# Nanobody changes against a Phytophthora C3H1-type protein

The target is a C3H1-type domain-containing protein from Phytophthora parasitica.

Target sequence: MIPQNIRNQIPVIDGTQVCVRFQSVKGCSFAKCKQRHEIHRLPDEVVAWLTGLHGGLKSEHPQRE

Starting nanobody, numbered sequentially: QVQLVESGGGSVQAGGSLRLSCAASGYVSSIILMAWFRQAPGKGDERVAVIIPSIGYTNYADSVKGRFTISQDNAKNTVYLQMNSLKPEDTALYYCASFDRDSIRKQEFNWGQGTQVTVSS

Co-folded model of the target and the binder:
Amino acid sequence: MIPQNIRNQIPVIDGTQVCVRFQSVKGCSFAKCKQRHEIHRLPDEVVAWLTGLHGGLKSEHPQRE
Amino acid sequence: QVQLVESGGGSVQAGGSLRLSCAASGYVSSIILMAWFRQAPGKGDERVAVIIPSIGYTNYADSVKGRFTISQDNAKNTVYLQMNSLKPEDTALYYCASFDRDSIRKQEFNWGQGTQVTVSS
């Protein structure tokens, strides 16, 4: 479960939240995920949280080199 | 470049307390997240505590929850790990890490060299 202070930072596109786990090398493991499964830029704090606790950004993510 | 220097390690009896410090220097204005890790003999690295001050986020390993507290000095680029009710199992090399805006691009942490904590029964 994503903590509230991280969830508050996650982008919403057309009323649907971007899937943060989809942005990571581990991907999204929820078979019926309703969040947007597309690559999006994230706030610095969300990237730090994702990298520190959840494996870091996908290799194709535009925020990495 | 961010440089990290740990201090405050030492030897203490079980049940005692220690306070570790991690002083960051260099390009510190870009630091987003600070963390404490530990490595015990014969074990892999364990993430002990994490802080993202800008959003008030902290996280602790289950093994230290309720006993350890991560905090940051408002005026300094220093984070602390207050370690209470220490157990022999807490014996390890403790080291800090930082994640800054350059870390995002590289997907790499900056690492300190570590400070030894030894807890005697």

All structures and binding effects here are computed, not measured, and may be mistaken.

## CDR2 at the target's N terminus

Binder Gly56 makes a backbone hydrogen bond to target Asn5. What does G56V do relative to the parent, the best design so far?

Result: Predicted affinity holds steady, and the starting design remains the parent. Valine keeps the bond, which needs no particular side chain.

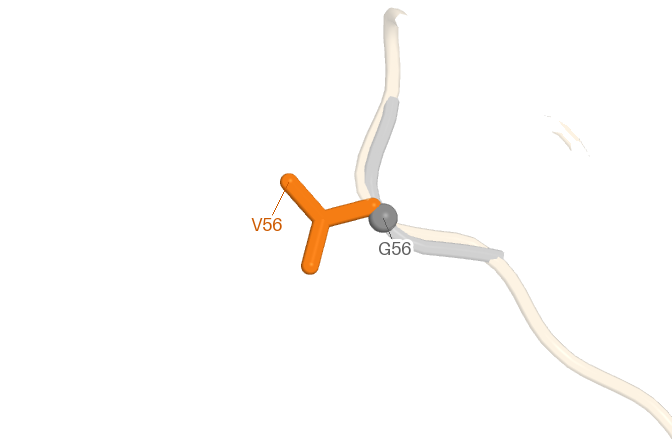
G56V, with no target residue near enough to draw; close-ups show old side chains gray, new ones orange and target residues blue. Only one of the repeated predictions is pictured each time, with dashes for its possible hydrogen bonds; some don't hold up in repeat predictions, and the text doesn't count them.

Binder Tyr57 rests against target Pro3, Asn5 and Trp49, hydrogen-bonding to the last. How does Y57F compare?

Result: Predicted affinity is about the same, so the parent stays. Phenylalanine loses the bond and Asn5 but contacts target Pro3, Trp49 and Leu53. The ring probably matters more than its hydroxyl.

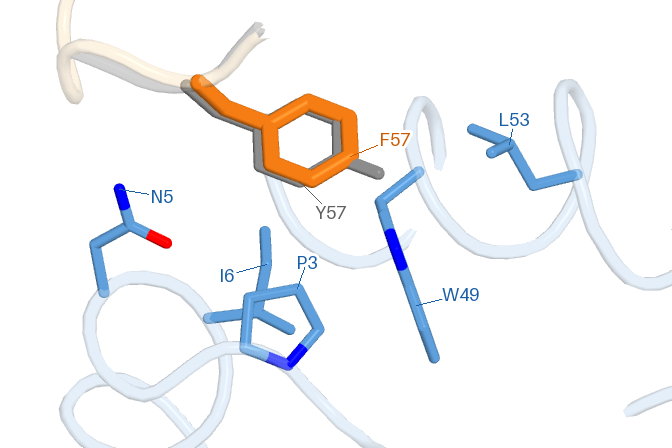
Y57F with target Pro3, Asn5, Ile6, Trp49 and Leu53.

## CDR3 and CDR2 along the target helix

In CDR3, binder Ile104 lies against target Asp44 and Val47. What follows from I104G?

Result: Predicted affinity falls, and the change is dropped. Glycine only grazes target Val47, Leu57 and Gln63. Removing the side chain probably uncovers a greasy patch and loosens the loop.

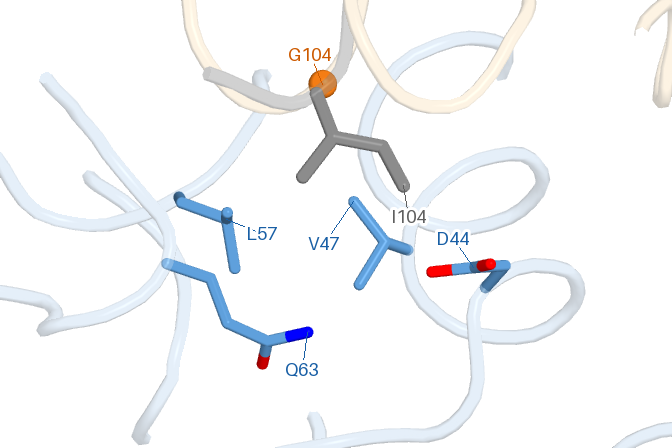
I104G with target Asp44, Val47, Leu57 and Gln63.

Binder Phe109, also in CDR3, covers target Thr51 and Gly52. What happens with the larger ring of F109W?

Result: The mutant is rejected as predicted affinity falls. Tryptophan merely brushes target Gly52, suggesting that its double ring sits poorly against the helix.

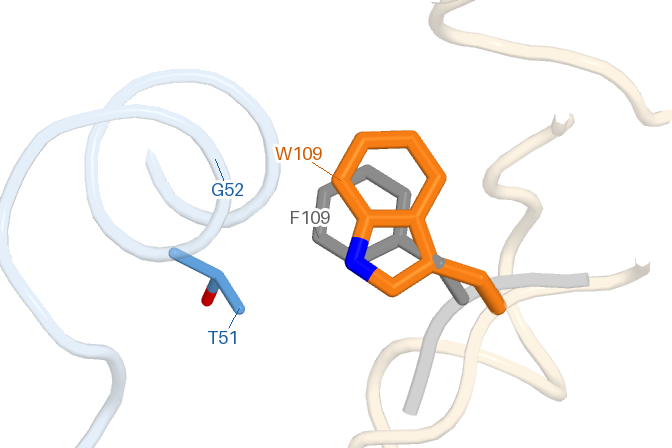
F109W with target Thr51 and Gly52.

Binder Tyr57 still touches target Pro3, Asn5 and Trp49. How does Y57P fare?

Result: Predicted affinity falls, and tyrosine stays. The mutant cannot be placed reliably on the target. Proline removes the aromatic ring and constrains the backbone, and either could be responsible.

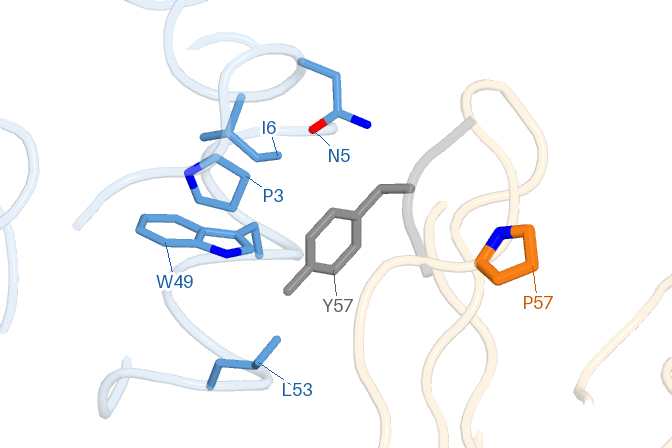
Y57P laid onto the parent's pose, with target Pro3, Asn5, Ile6, Trp49 and Leu53.

Binder Arg101 in CDR3 lies against target Asp44 and forms a salt bridge with it. What is the effect of R101Y?

Result: Arginine is retained because predicted affinity falls. Tyrosine still touches target Asp44 but offers it no opposite charge, the likely cost.

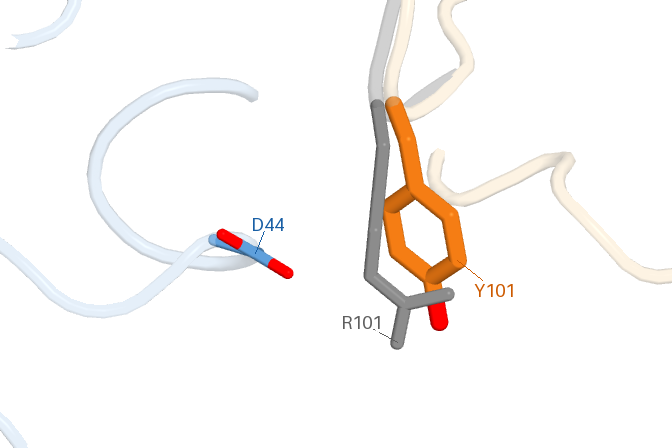
R101Y with target Asp44.

Binder Ser29 in CDR1 has no lasting target contact. Binder Gln107 in CDR3 hydrogen-bonds to target Thr51 and the Leu57 backbone, and touches Leu57 and Arg64. What does S29D+Q107N do?

Result: Predicted affinity barely moves, and neither change is adopted. Asp29 stays off the target, while the shorter Asn107 keeps only target Arg64. The lost bonds may be dispensable, though the paired change could mask a cost.

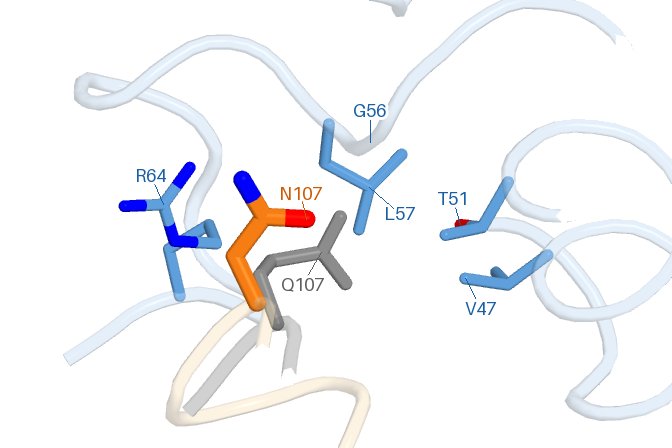
Q107N with target Val47, Thr51, Gly56, Leu57 and Arg64.

Binder Asn59 in CDR2 sits against target Leu53. How does the hydrophobic change N59I compare?

Result: Predicted affinity falls, so asparagine remains. Isoleucine still touches target Leu53, but binder Val50 no longer does. The branched side chain may displace its neighbour.

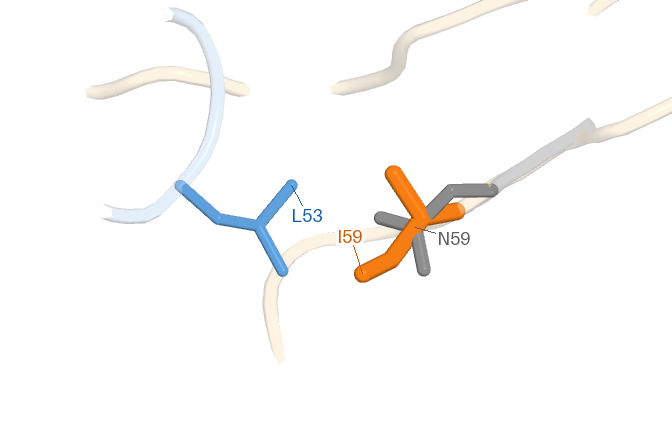
N59I with target Leu53.

Back at binder Phe109, over target Thr51 and Gly52, what comes of F109L?

Result: This mutant is set aside with a fall in predicted affinity. Leucine makes no lasting contact, and binder Arg105 loses its salt bridge to target Glu65. A flat ring probably suits this surface better.

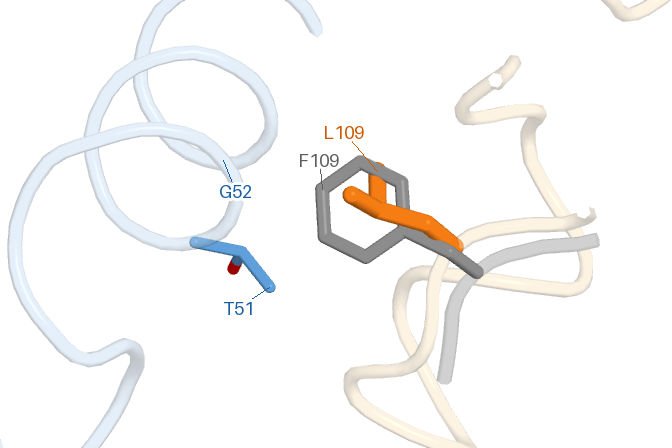
F109L with target Thr51 and Gly52.

## The loops around target Glu45, Ala48 and Thr51

Binder Ile55 in CDR2 touches target Ile6 and Glu45, and its backbone hydrogen-bonds to Asn5. What does I55Y bring?

Result: Predicted affinity falls, leaving the parent in place. No dependable binding pose emerges, perhaps because tyrosine is too bulky here.

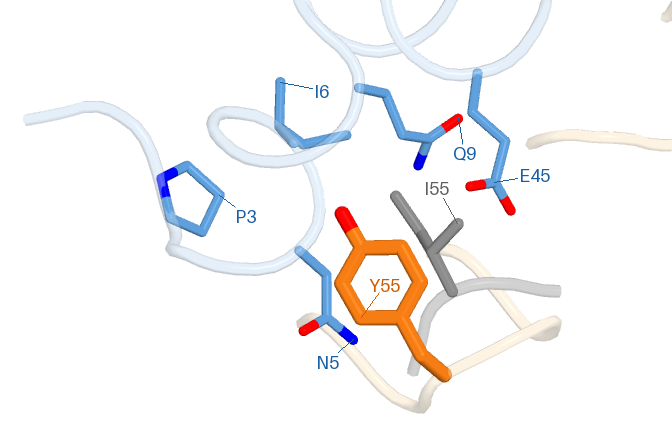
I55Y with target Pro3, Asn5, Ile6, Gln9 and Glu45.

Binder Ile52 in CDR2 nestles against target Glu45 and Trp49. What happens when I52V trims one carbon?

Result: Predicted affinity falls sharply, and the change is discarded. The pose becomes uncertain, so the reason is a guess: valine may leave a gap beside target Trp49.

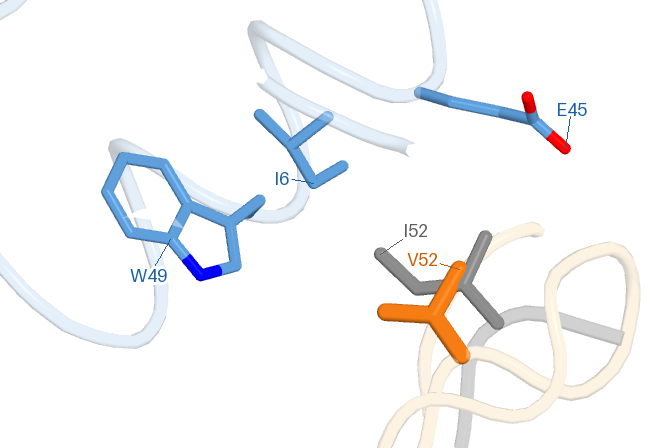
I52V with target Ile6, Glu45 and Trp49.

Binder Arg101 pairs with target Asp44, and binder Phe109 covers target Thr51 and Gly52. How does R101S+F109W fare?

Result: Neither change is kept, as predicted affinity falls. Ser101 hydrogen-bonds to target Asp44 without a salt bridge, and Trp109 contacts only target Gly52. F109W is unfavorable alone, so serine's share is unknown.

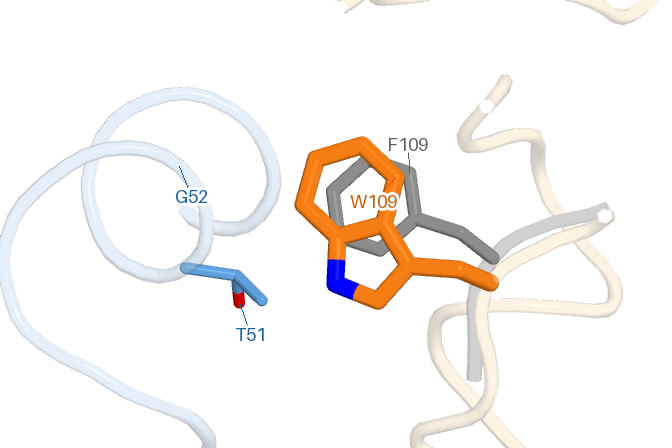
F109W in the double mutant, with target Thr51 and Gly52.

Binder Leu33 in CDR1 touches only target Ala48. What is the effect of L33V?

Result: Predicted affinity falls steeply, and leucine stays. The model finds no convincing placement. Reaching a small alanine may take leucine's length, or valine may reshape the loop.

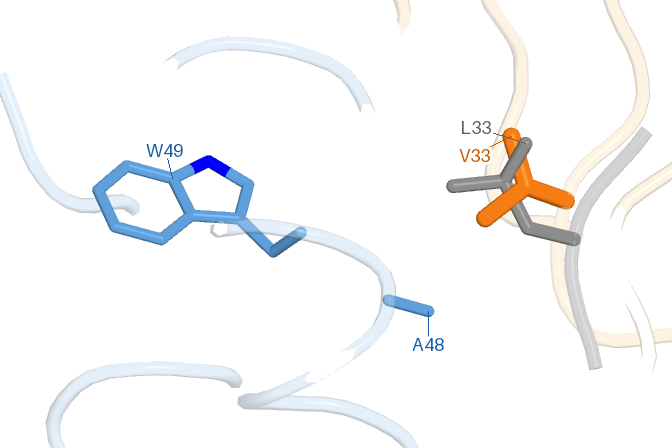
L33V with target Ala48 and Trp49.

Binder Val28 in CDR1 has no stable target contact, while binder Tyr57 meets target Pro3, Asn5 and Trp49. What does V28T+Y57F do?

Result: Predicted affinity is essentially unchanged, and the parent stands. Thr28 stays clear, and Phe57 again contacts target Pro3, Trp49 and Leu53, so V28T appears neutral.

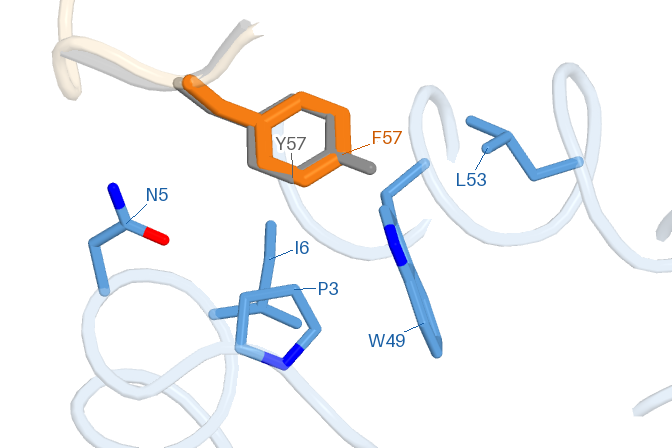
Y57F in the double mutant, with target Pro3, Asn5, Ile6, Trp49 and Leu53.

Binder Gln107 reaches target Thr51, Leu57 and Arg64. How does Q107V compare?

Result: A large fall in predicted affinity rules it out, and the pose is unreliable. Since asparagine is tolerated alongside S29D, lost bonds alone seem an insufficient explanation. Valine's branching or lack of polarity may be the problem.

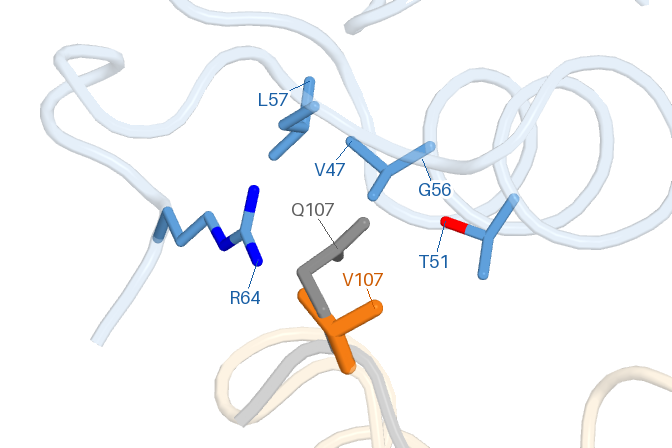
Q107V with target Val47, Thr51, Gly56, Leu57 and Arg64.

## Target Gly52, Leu53 and Glu45

Binder Val50 in CDR2 touches target Leu53. What follows from V50L?

Result: Predicted affinity rises, and this mutant becomes the parent. Leucine contacts target Gly52 as well as Leu53, probably filling space left by glycine's missing side chain. The gain comes despite binder Ile52 and Ile55 losing target Glu45, and binder Tyr57 losing target Asn5.

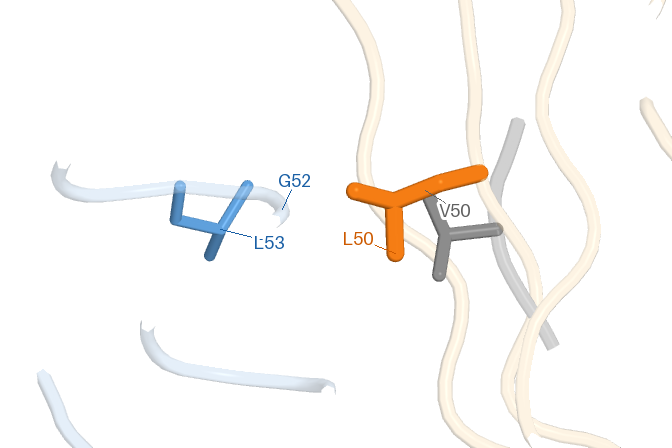
V50L with target Gly52 and Leu53.

Binder Ser54 in CDR2 hydrogen-bonds to target Glu45, while binder Lys106 in CDR3 has no lasting contact. What does S54R+K106R do?

Result: Both changes enter the parent as predicted affinity rises. Arg54 lies along target Glu45 and forms a salt bridge, while Arg106 stays off the target. Binder Ile52 regains target Glu45, and binder Ile104 adds target Gln63. The charge pair is the likelier cause, though this mutant cannot separate the changes.

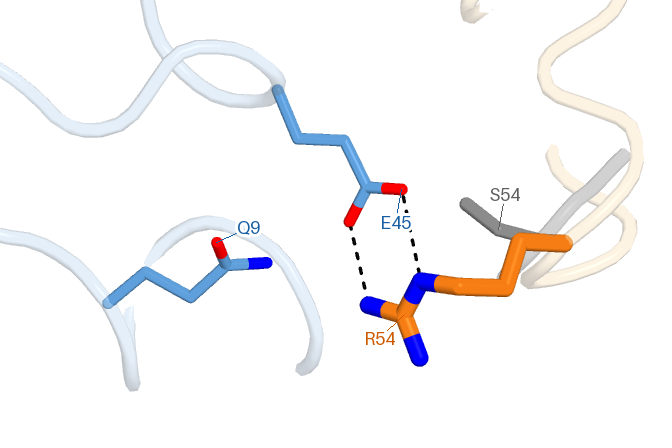
S54R with target Gln9 and Glu45.

Binder Arg54 now pairs with target Glu45, and binder Tyr57 touches target Pro3, Trp49 and Leu53. How does R54S+Y57F fare?

Result: Predicted affinity falls, so the parent is kept. Ser54 returns to a hydrogen bond, the contacts just gained by binder Ile52 and Ile104 vanish, and Phe57 keeps tyrosine's partners. Because Y57F is neutral in the starting design and Arg106 is still present, the loss points toward Arg54.

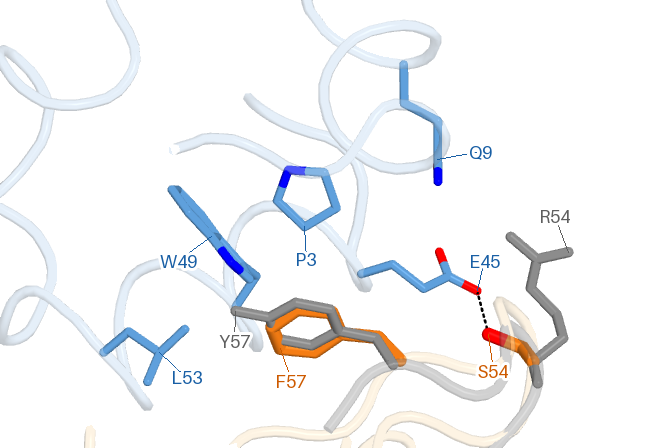
R54S+Y57F with target Pro3, Gln9, Glu45, Trp49 and Leu53.

In this parent, binder Phe109 only skims target Thr51 and Gly52. What comes of F109Y?

Result: Predicted affinity rises, and the change is carried forward. Tyrosine touches the same residues just as lightly, so the contacts do not explain the gain.

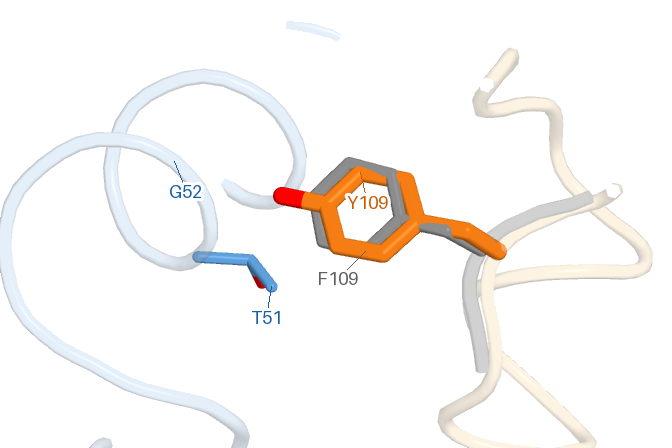
F109Y with target Thr51 and Gly52.

## What the predictions favor

The best design is V50L+S54R+K106R+F109Y, with a confidently modelled interface and predicted affinity far above the start.

Final sequence: QVQLVESGGGSVQAGGSLRLSCAASGYVSSIILMAWFRQAPGKGDERVALIIPRIGYTNYADSVKGRFTISQDNAKNTVYLQMNSLKPEDTALYYCASFDRDSIRRQEYNWGQGTQVTVSS

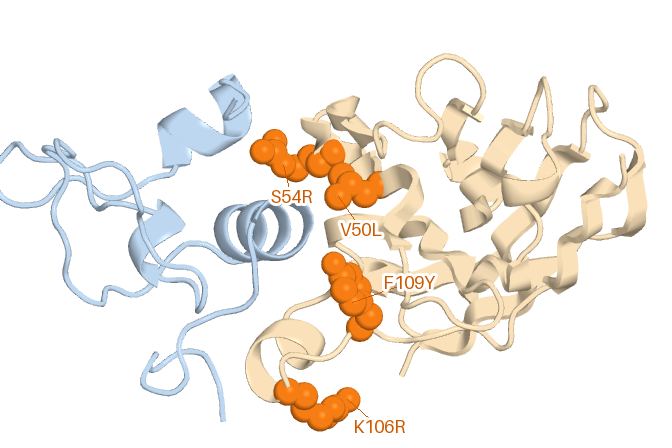
The final complex, with the target pale blue, the binder pale orange and side chains that differ from the start as orange spheres.

The predictions favor close hydrophobic cover of the target helix running from Asp44 to Leu53. On the binder, that means Leu33 at target Ala48, Leu50 at Gly52 and Leu53, Ile52 at Trp49, and Ile104 at Val47. Shorter side chains do worse at all four positions. Binder Ile32 and Phe99 also cover this helix but are untested.

The target's acidic residues appear to want positive partners: binder Arg101 for Asp44, Arg54 for Glu45 and the untested Arg105 for Glu65. The models also favor phenylalanine or tyrosine at binder position 57, an amide at 107, and tyrosine at 109.

Extra bulk or hydrophobicity does not help everywhere. On the binder, the predictions argue against tyrosine at 55 or 101, proline at 57, isoleucine at 59, valine at 107, and tryptophan or leucine at 109.